A binder to this VOC domain-containing protein has to cover a site that is partly greasy and partly charged. Strands present leucine, valine and methionine side chains next to a histidine and a glutamate, while a neighbouring loop carries arginines, an aspartate and a phenylalanine. The problem is to bury the nonpolar surface without stranding the polar groups around it.

The target sequence is: MSGATVIPTLRYRDAVAAIRFLRDAFGFRELLVVPGAEGTVAHAELTHGTGMVMVSSTTDGRDGRTPFQGGPAWLYVIVDDVQAHHDRAVANGAEIVSPPKAEEYGGSSYTAADSEDNQWTFGSYRPEGW

The starting design, a 94-residue minibinder, is: QKLHTIEVAYTPDGEAIIRYGNHVKRFTISEDLTDYSLFILHNILSFYGFSSDVYEDDDGDKVLEAEFEASEEEAEDIYFSLAAALRVIAERRR

This is the structural model for those sequences.
């Protein structure tokens, strides 16, 4: 079995809060969290099933060096029980962009925003051959 | 802005040693986690916009060397984060 070979890197202004939200609302597991200075996150790895995202704090550009400032992301995450996942997200304050619905291609999905407006679609459909 | 150098040496017997000026810290990091540790340190440096070199020294240690221009405060923040990474990795169970 092969795992995912694409690992999104996400940056948050408040990465501590974002990691808590991803854990509590979306069911991510903290694999590694490296603190940075002054309450920031230097590097974090969060897993969901066989997938992973990397998370860190944005920088303030103090020395004129501004690293990559990727825009808001939209991610698809495969989950077995879409309704249960959605209910947990709502209970933990997630903003629901699109409520759970059956999909013409099979399975169901919902879409929620995280604490800093990345969009996450959680669905039970697995793309053909995946 | 001043030139700063941070080095991390990984010995074959499972020790990681970070050096920055007069600061030296040692961690027990099993040899099979050396590449993982290097990946994380590279990633942290990249978020500050800096790169690093990795080479093997005469003692057989694998050495990551970061040389960069930054304020004293930013260099200390980077050192804190790299040392924290080594600590977190050292505490990780297999």
């Amino acid at each position: 079995m092969s795992g995912a070979t694409v690992i999104p890197t996400l940056r948050y202004r408040d990465a501590v809060a974002a990691i808590r939200f991803l854990r509590d609302a979306f069911g991510f597991r903290e694999l590694l969290v490296v603190p940075g200075a002054e309450g920031t996150v230097a590097h974090a790895e969060l897993t969901h099933g066989t997938g992973m995202v990397m998370v860190s704090s944005t920088t303030d550009g103090r020395d004129g060096r501004t690293p990559f400032q990727g825009g808001p992301a939209w991610l698809y995450v495969i989950v077995d029980d879409v309704q249960a996942h959605h209910d947990r997200a709502v209970a933990n304050g997630a903003e629901i962009v699109s409520p759970p619905k059956a999909e013409e291609y099979g399975g169901s999905s919902y879409t929620a925003a995280d604490s800093e407006d990345n969009q996450w679609t959680f669905g039970s459909y697995r793309p053909e051959g995946w | 802005q001043k030139l700063h150098t941070i080095e991390v040496a990984y010995t074959p017997d499972g020790e990681a040693i970070i050096r920055y000026g007069n600061h030296v810290k040692r961690f027990t990091i099993s040899e099979d986690l050396t590449d993982y540790s290097l990946f994380i340190l590279h990633n942290i440096l990249s978020f500050y916009g800096f790169s690093s070199d990795v080479y093997e020294d005469d003692d057989g240690d694998k050495v990551l060397e970061a040389e960069f221009e930054a304020s004293e405060e930013e260099a200390e923040d980077i050192y804190f984060s790299l040392a924290a990474a080594l600590r977190v990795i050292a505490e990780r169970r297999r």

All structures and binding outcomes here come from computation, not measurement. The binder meets the site mainly through two helices, with helix 1 lying over target His43, Glu45 and Met54, and helix 2 following the stretch from Leu31 to Ala37. Each candidate is built on the baseline, the best design so far, and compared with it.

The first candidate carries Y36R in helix 1, where the tyrosine rests against target Glu45 and hydrogen bonds to it. It scores far above the starting design and becomes the baseline. Arg36 makes a salt bridge with Glu45, and giving that carboxylate a charged partner is the likely source of the gain. Elsewhere, binder Phe47 picks up target Thr9, while contacts from Asn43 to target His43 and from Arg92 to target Leu31 lapse.

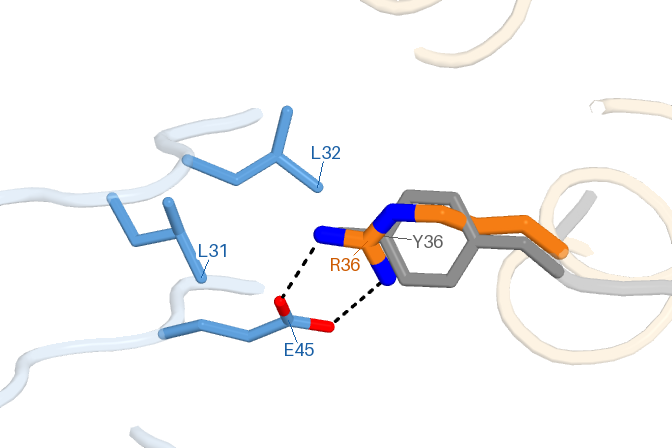
Y36R beside target Leu31, Leu32 and Glu45, with the old side chain in gray, the new one in orange and target residues in blue. Here and below, any dashes link polar atoms that lie close in one sampled model; the text counts only contacts that most of the models share.

A85F enlarges a helix 2 alanine that sits against target Val34. The result falls far below the baseline. The phenylalanine reaches both Leu32 and Val34, but binder Val88 loses Leu32 and binder Phe80 loses target Gly36 and Ala37. The ring probably props the helix away from a surface that alanine lets it approach closely.

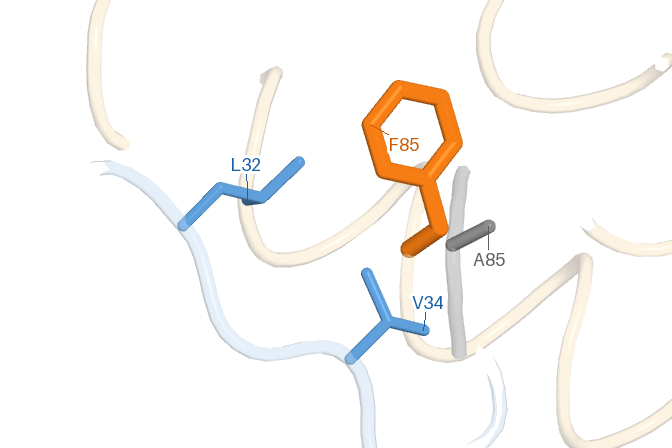
A85F with target Leu32 and Val34.

F50Q changes a binder loop phenylalanine that only grazes target Arg62. This candidate scores below the baseline. Gln50 finds no lasting partner, and the helix 1 contacts rearrange, with Asn43 losing a hydrogen bond to target His43. The ring may help seat the end of the helix, though its light contact explains little on its own.

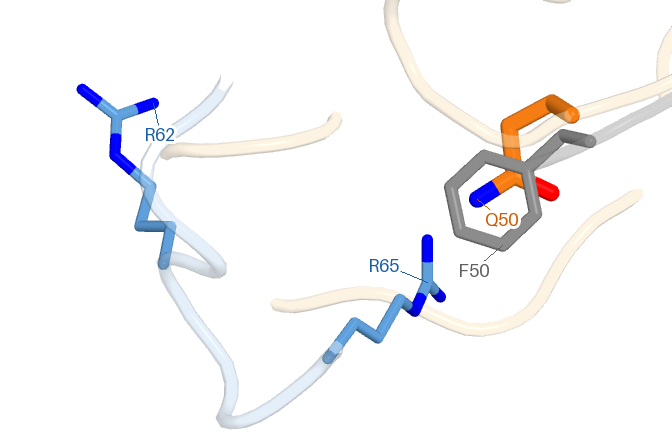
F50Q near target Arg62 and Arg65.

The next candidate pairs I40M with R87I. Binder Ile40 lies against target Leu32 and His43, while Arg87 just brushes target Pro35. Together the mutations score below the baseline. Met40 keeps the same partners and Ile87 makes no persistent contact. A flexible methionine may fit less neatly than a branched side chain, but the cost could equally come from losing the arginine.

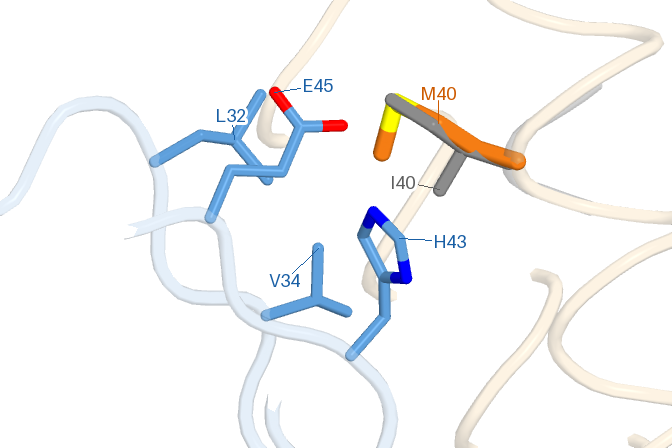
I40M among target Leu32, Val34, His43 and Glu45.

F80Q, S81P and R87L all fall in helix 2. Phe80 covers target Gly36 and Ala37, Ser81 lightly touches that same stretch, and Arg87 skims Pro35. The combination comes in below the baseline. Pro81 meets target Gly36, but neither Gln80 nor Leu87 holds on to the target. Losing the aromatic cover and putting proline into a helix are both plausible costs, and this candidate cannot separate them.

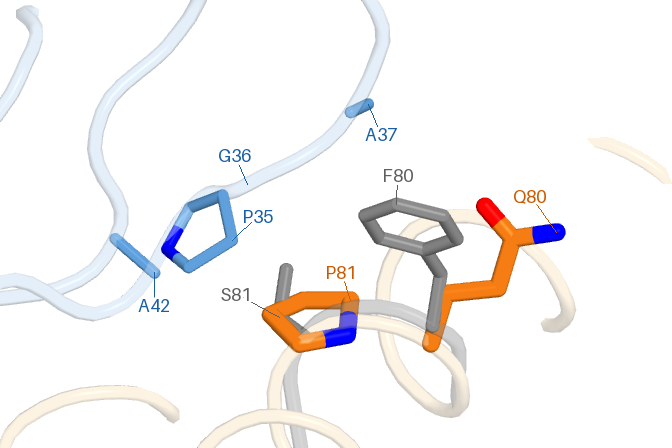
S81P and F80Q with target Pro35, Gly36, Ala37 and Ala42.

V88L and R93F alter the far end of helix 2 and the loop after it. Val88 contacts target Leu32 and Val34, whereas Arg93 has no regular partner. This pair scores above the baseline and is carried forward. Leu88 keeps both contacts, and Phe93 settles onto target Leu31 and Leu32. The binder also shifts, bringing its Phe47 to target Val41 and away from Thr9. Fuller burial of the leucine patch is a reasonable explanation, though the credit belongs to the two mutations jointly.

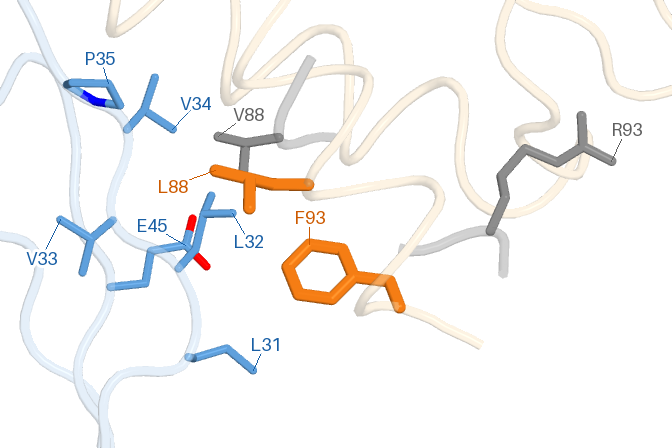
V88L and R93F along target Leu31 to Pro35, with Glu45 also drawn.

Y48D replaces a helix 1 tyrosine that hydrogen bonds to the backbone of target Ala37, while its own backbone bonds to target Arg65. The candidate lands far below the baseline. Asp48 retains the bond to Arg65 but not the one to Ala37, and neighbouring Phe47 loses target Val41, Ala42 and Ser57. Aspartate is presumably too short to span the gap, and without that tether the adjacent packing loosens.

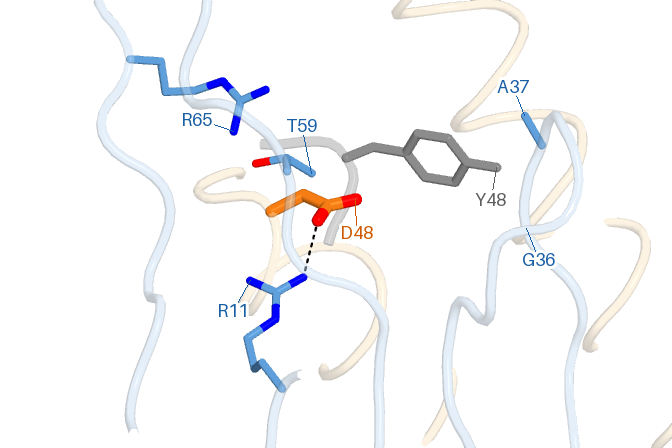
Y48D with target Arg11, Gly36, Ala37, Thr59 and Arg65.

R36K and F93A come together, changing the arginine paired with target Glu45 and the phenylalanine on target Leu31 and Leu32. They score well below the baseline, a large drop. Neither new residue stays in contact, although binder Arg92 regains Leu31. Lysine keeps the charge yet fails to keep the salt bridge, which suggests that arginine's reach and geometry matter. The missing ring at position 93 may account for part of the loss.

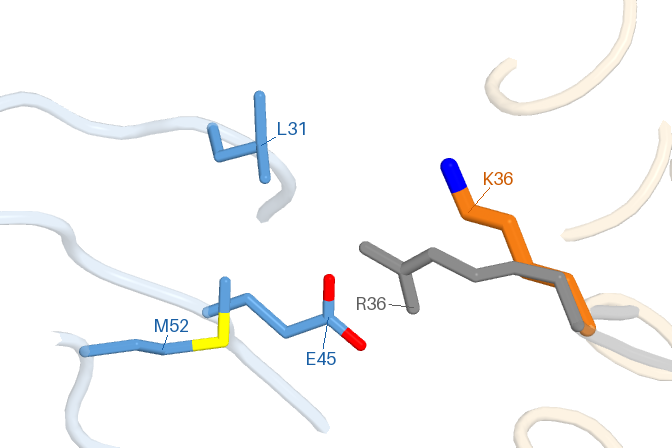
R36K with target Leu31, Glu45 and Met52.

Another candidate combines N43Q, S46G and F68L. Binder Asn43 rests on target His43, Ser46 grazes target Phe68, and the binder's own Phe68, in a strand, has no consistent target contact. The score ends up far below the baseline. Gln43 still meets His43 and Leu68 reaches target Arg65, but Gly46 touches nothing steadily and binder Phe47 loses target Phe68. Glycine may weaken helix 1, or the strand mutation may disturb the binder's fold.

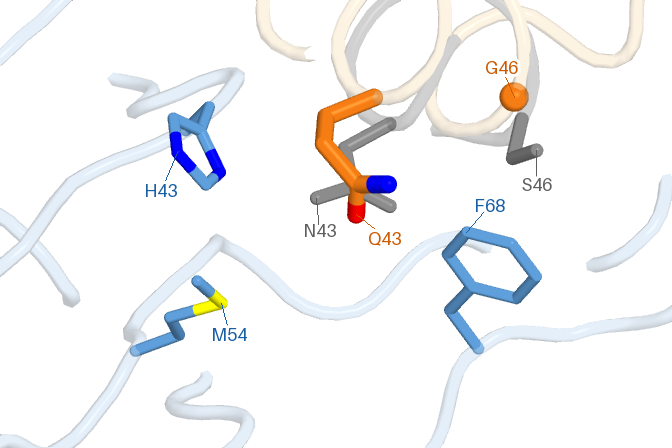
N43Q and S46G with target His43, Met54 and Phe68.

R36G, F47L and Y48F all lie in helix 1. Arg36 pairs with target Glu45, Tyr48 bonds to target Ala37 and Arg65, and Phe47 nestles among target Thr40, Val41, Ala42, Ser57, Thr59 and Phe68. This candidate scores far below the baseline. The prediction cannot place the binder reliably, so there are no new contacts to interpret. Removing a charge, a ring and a hydroxyl at once probably leaves too little to position the helix.

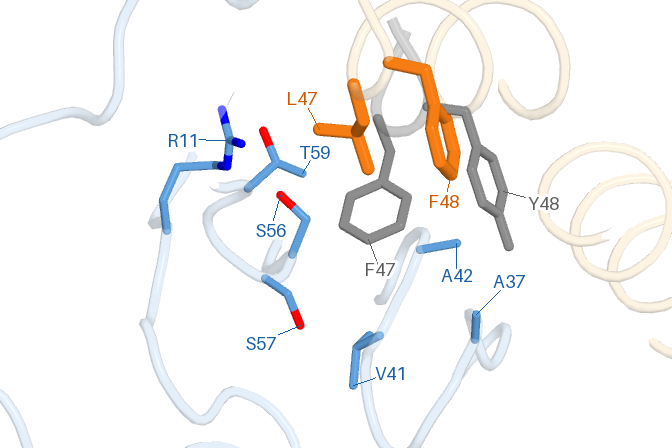
F47L and Y48F with target Arg11, Ala37, Val41, Ala42, Ser56, Ser57 and Thr59.

R36D, S46T and Y48L change the binder residues that pair with target Glu45, brush target Phe68 and bond to the Ala37 backbone, respectively. The trio falls far below the baseline. Thr46 sits more firmly on Phe68, but Asp36 has no partner and would be expected to repel Glu45. Leu48 keeps only the backbone bond to target Arg65, and binder Phe47 again loses Val41 and Ala42. That echo of Y48D suggests that the tyrosine helps hold its neighbour in place.

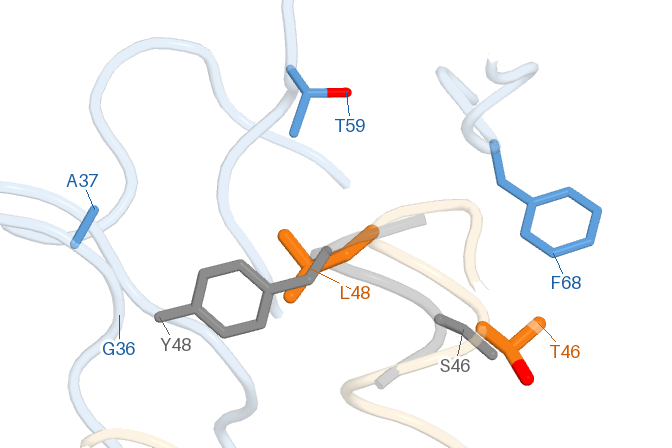
Y48L and S46T with target Gly36, Ala37, Thr59 and Phe68.

I40V and I44V shorten two helix 1 side chains, and E65V accompanies them in a binder strand. Ile40 touches target Leu32 and His43, Ile44 touches target Val34 and Ala42, and Glu65 is not engaged with the target. The candidate scores above the baseline and replaces it. Both helix valines keep their partners, and Val65 makes no stable contact, so the contacts do not explain the gain. Smaller side chains might let the helix sit more comfortably, or valine might simply suit the binder's strand.

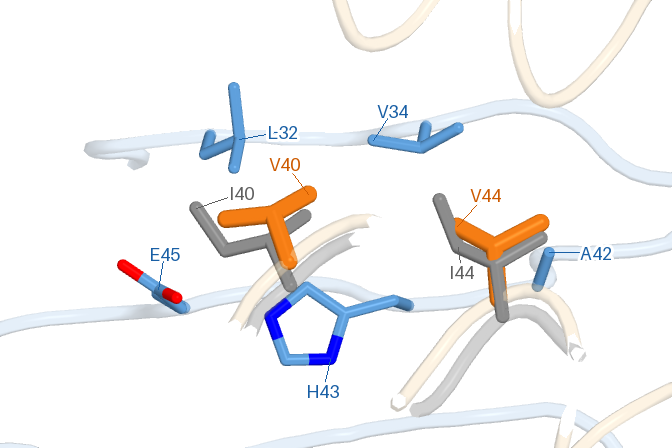
I40V and I44V with target Leu32, Val34, Ala42, His43 and Glu45.

E69D and S81H alter a binder strand glutamate that skims target Arg65 and a helix 2 serine that now hydrogen bonds to the backbone of target Pro35. The pair scores below the baseline. Asp69 behaves much as the glutamate does. His81 lies against target Pro35 and Gly36 and bonds to the Gly36 backbone, but binder Ala84 loses Pro35 and Leu88 loses target Leu32. As with A85F, added bulk seems to gain local contact at the expense of the rest of helix 2.

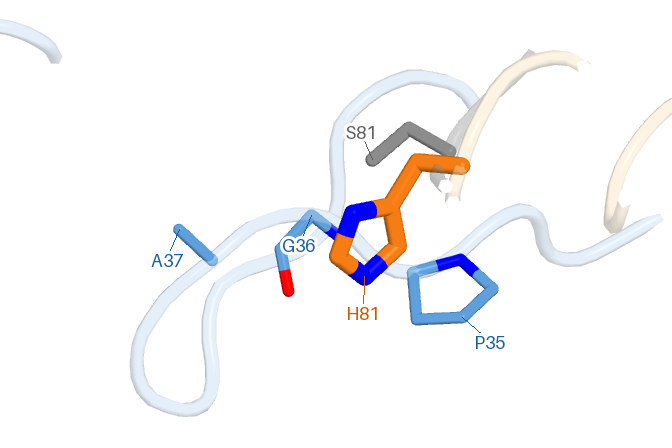
S81H with target Pro35, Gly36 and Ala37.

F47I, on its own, replaces the binder ring enclosed by target Thr40, Val41, Ala42, Ser57, Thr59 and Phe68. It scores far below the baseline. Ile47 keeps only Ala42 from that set and touches target Arg11 and Ser56 instead. Hydrophobicity alone appears insufficient, as a short, branched side chain cannot span the pocket the way a flat ring does.

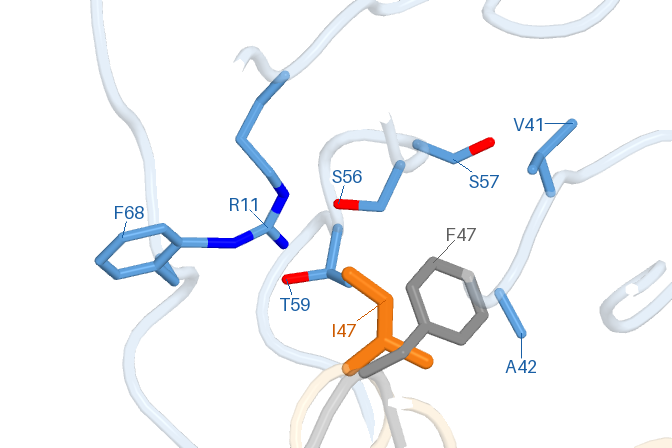
F47I with target Arg11, Val41, Ala42, Ser56, Ser57, Thr59 and Phe68.

F50I, L88I and F93I put isoleucine at three binder positions. In the baseline, Phe50 leans on target Arg65, Leu88 on Leu32 and Val34, and Phe93 on Leu31. This version ranks below the baseline. Ile50 only brushes target Arg62 and Arg65, Ile88 keeps just Val34, and Ile93 disengages. Binder Glu74 also loses its salt bridge to Arg65, and Val40 its contact with target His43. Isoleucine seems to lack the reach of the residues it replaces, though no single mutation can be blamed.

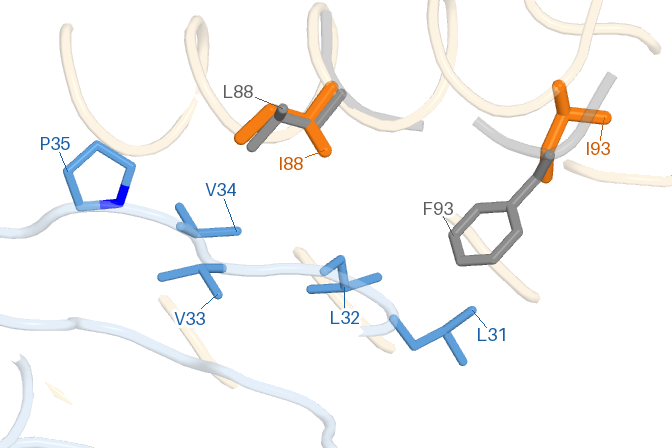
L88I and F93I along target Leu31 to Pro35.

G49Q and S81T change a binder loop glycine that grazes target Arg65 and the serine bonded to the Pro35 backbone. The result is a score below the baseline. Gln49 lies against target Arg65 and Phe68 and bonds to the Thr66 backbone, but Thr81 makes only glancing contacts and no such bond. Binder Val44 loses target Val34, Phe47 loses Phe68, and Tyr48 loses its bond to Ala37. Either mutation could be nudging the binder off its established contacts.

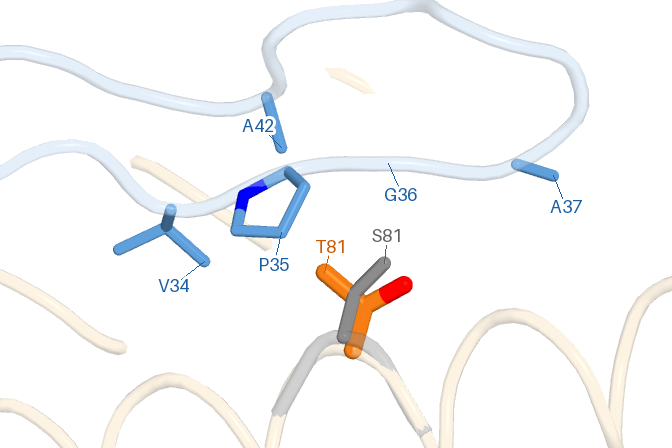
S81T with target Val34, Pro35, Gly36, Ala37 and Ala42.

The best design carries Y36R, V88L, R93F, I40V, I44V and E65V. It scores far above the starting design, and its interface is predicted with confidence.

Its sequence is: QKLHTIEVAYTPDGEAIIRYGNHVKRFTISEDLTDRSLFVLHNVLSFYGFSSDVYEDDDGDKVLVAEFEASEEEAEDIYFSLAAALRLIAERFR

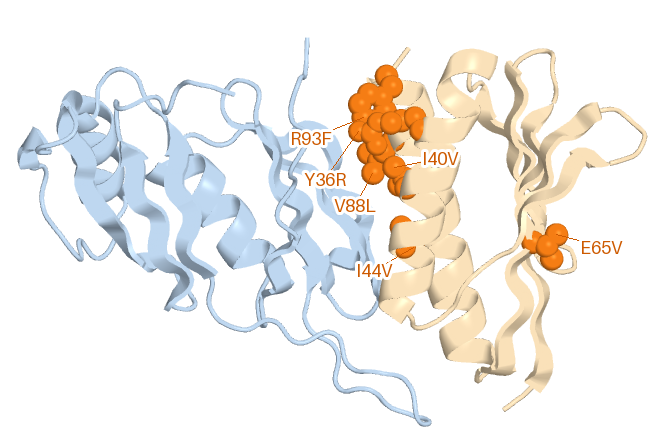
The final complex, with the target in pale blue, the binder in pale orange and the side chains that differ from the start as orange spheres.

For this target, the predictions favor a helix 1 held at both ends. Binder position 36 wants arginine opposite target Glu45, position 47 wants phenylalanine in the pocket between target Val41, Ala42 and Phe68, and position 48 wants a tyrosine that reaches the Ala37 backbone. Between those ends, compact valines at 40 and 44 suffice to cover target Leu32, Val34, Ala42 and His43, while binder Phe39 and Asn43 meet target Met54 and His43.

Along helix 2, the predictions favor small residues where the target comes close, with serine at 81 bonding to the Pro35 backbone and alanine at 85 against Val34. Larger nonpolar groups fit farther along, with binder Leu88 and Phe93 over target Leu31, Leu32 and Val34, although these two are only tested alongside other mutations. Near the target's basic loop, the best design keeps Phe50 against Arg65 and pairs Glu74 with Arg62 and Arg65. The changes to avoid are added bulk at 81 or 85, loss of the arginine at 36 or the aromatic residues at 47, 48 and 50, and new contacts that displace the packing around them.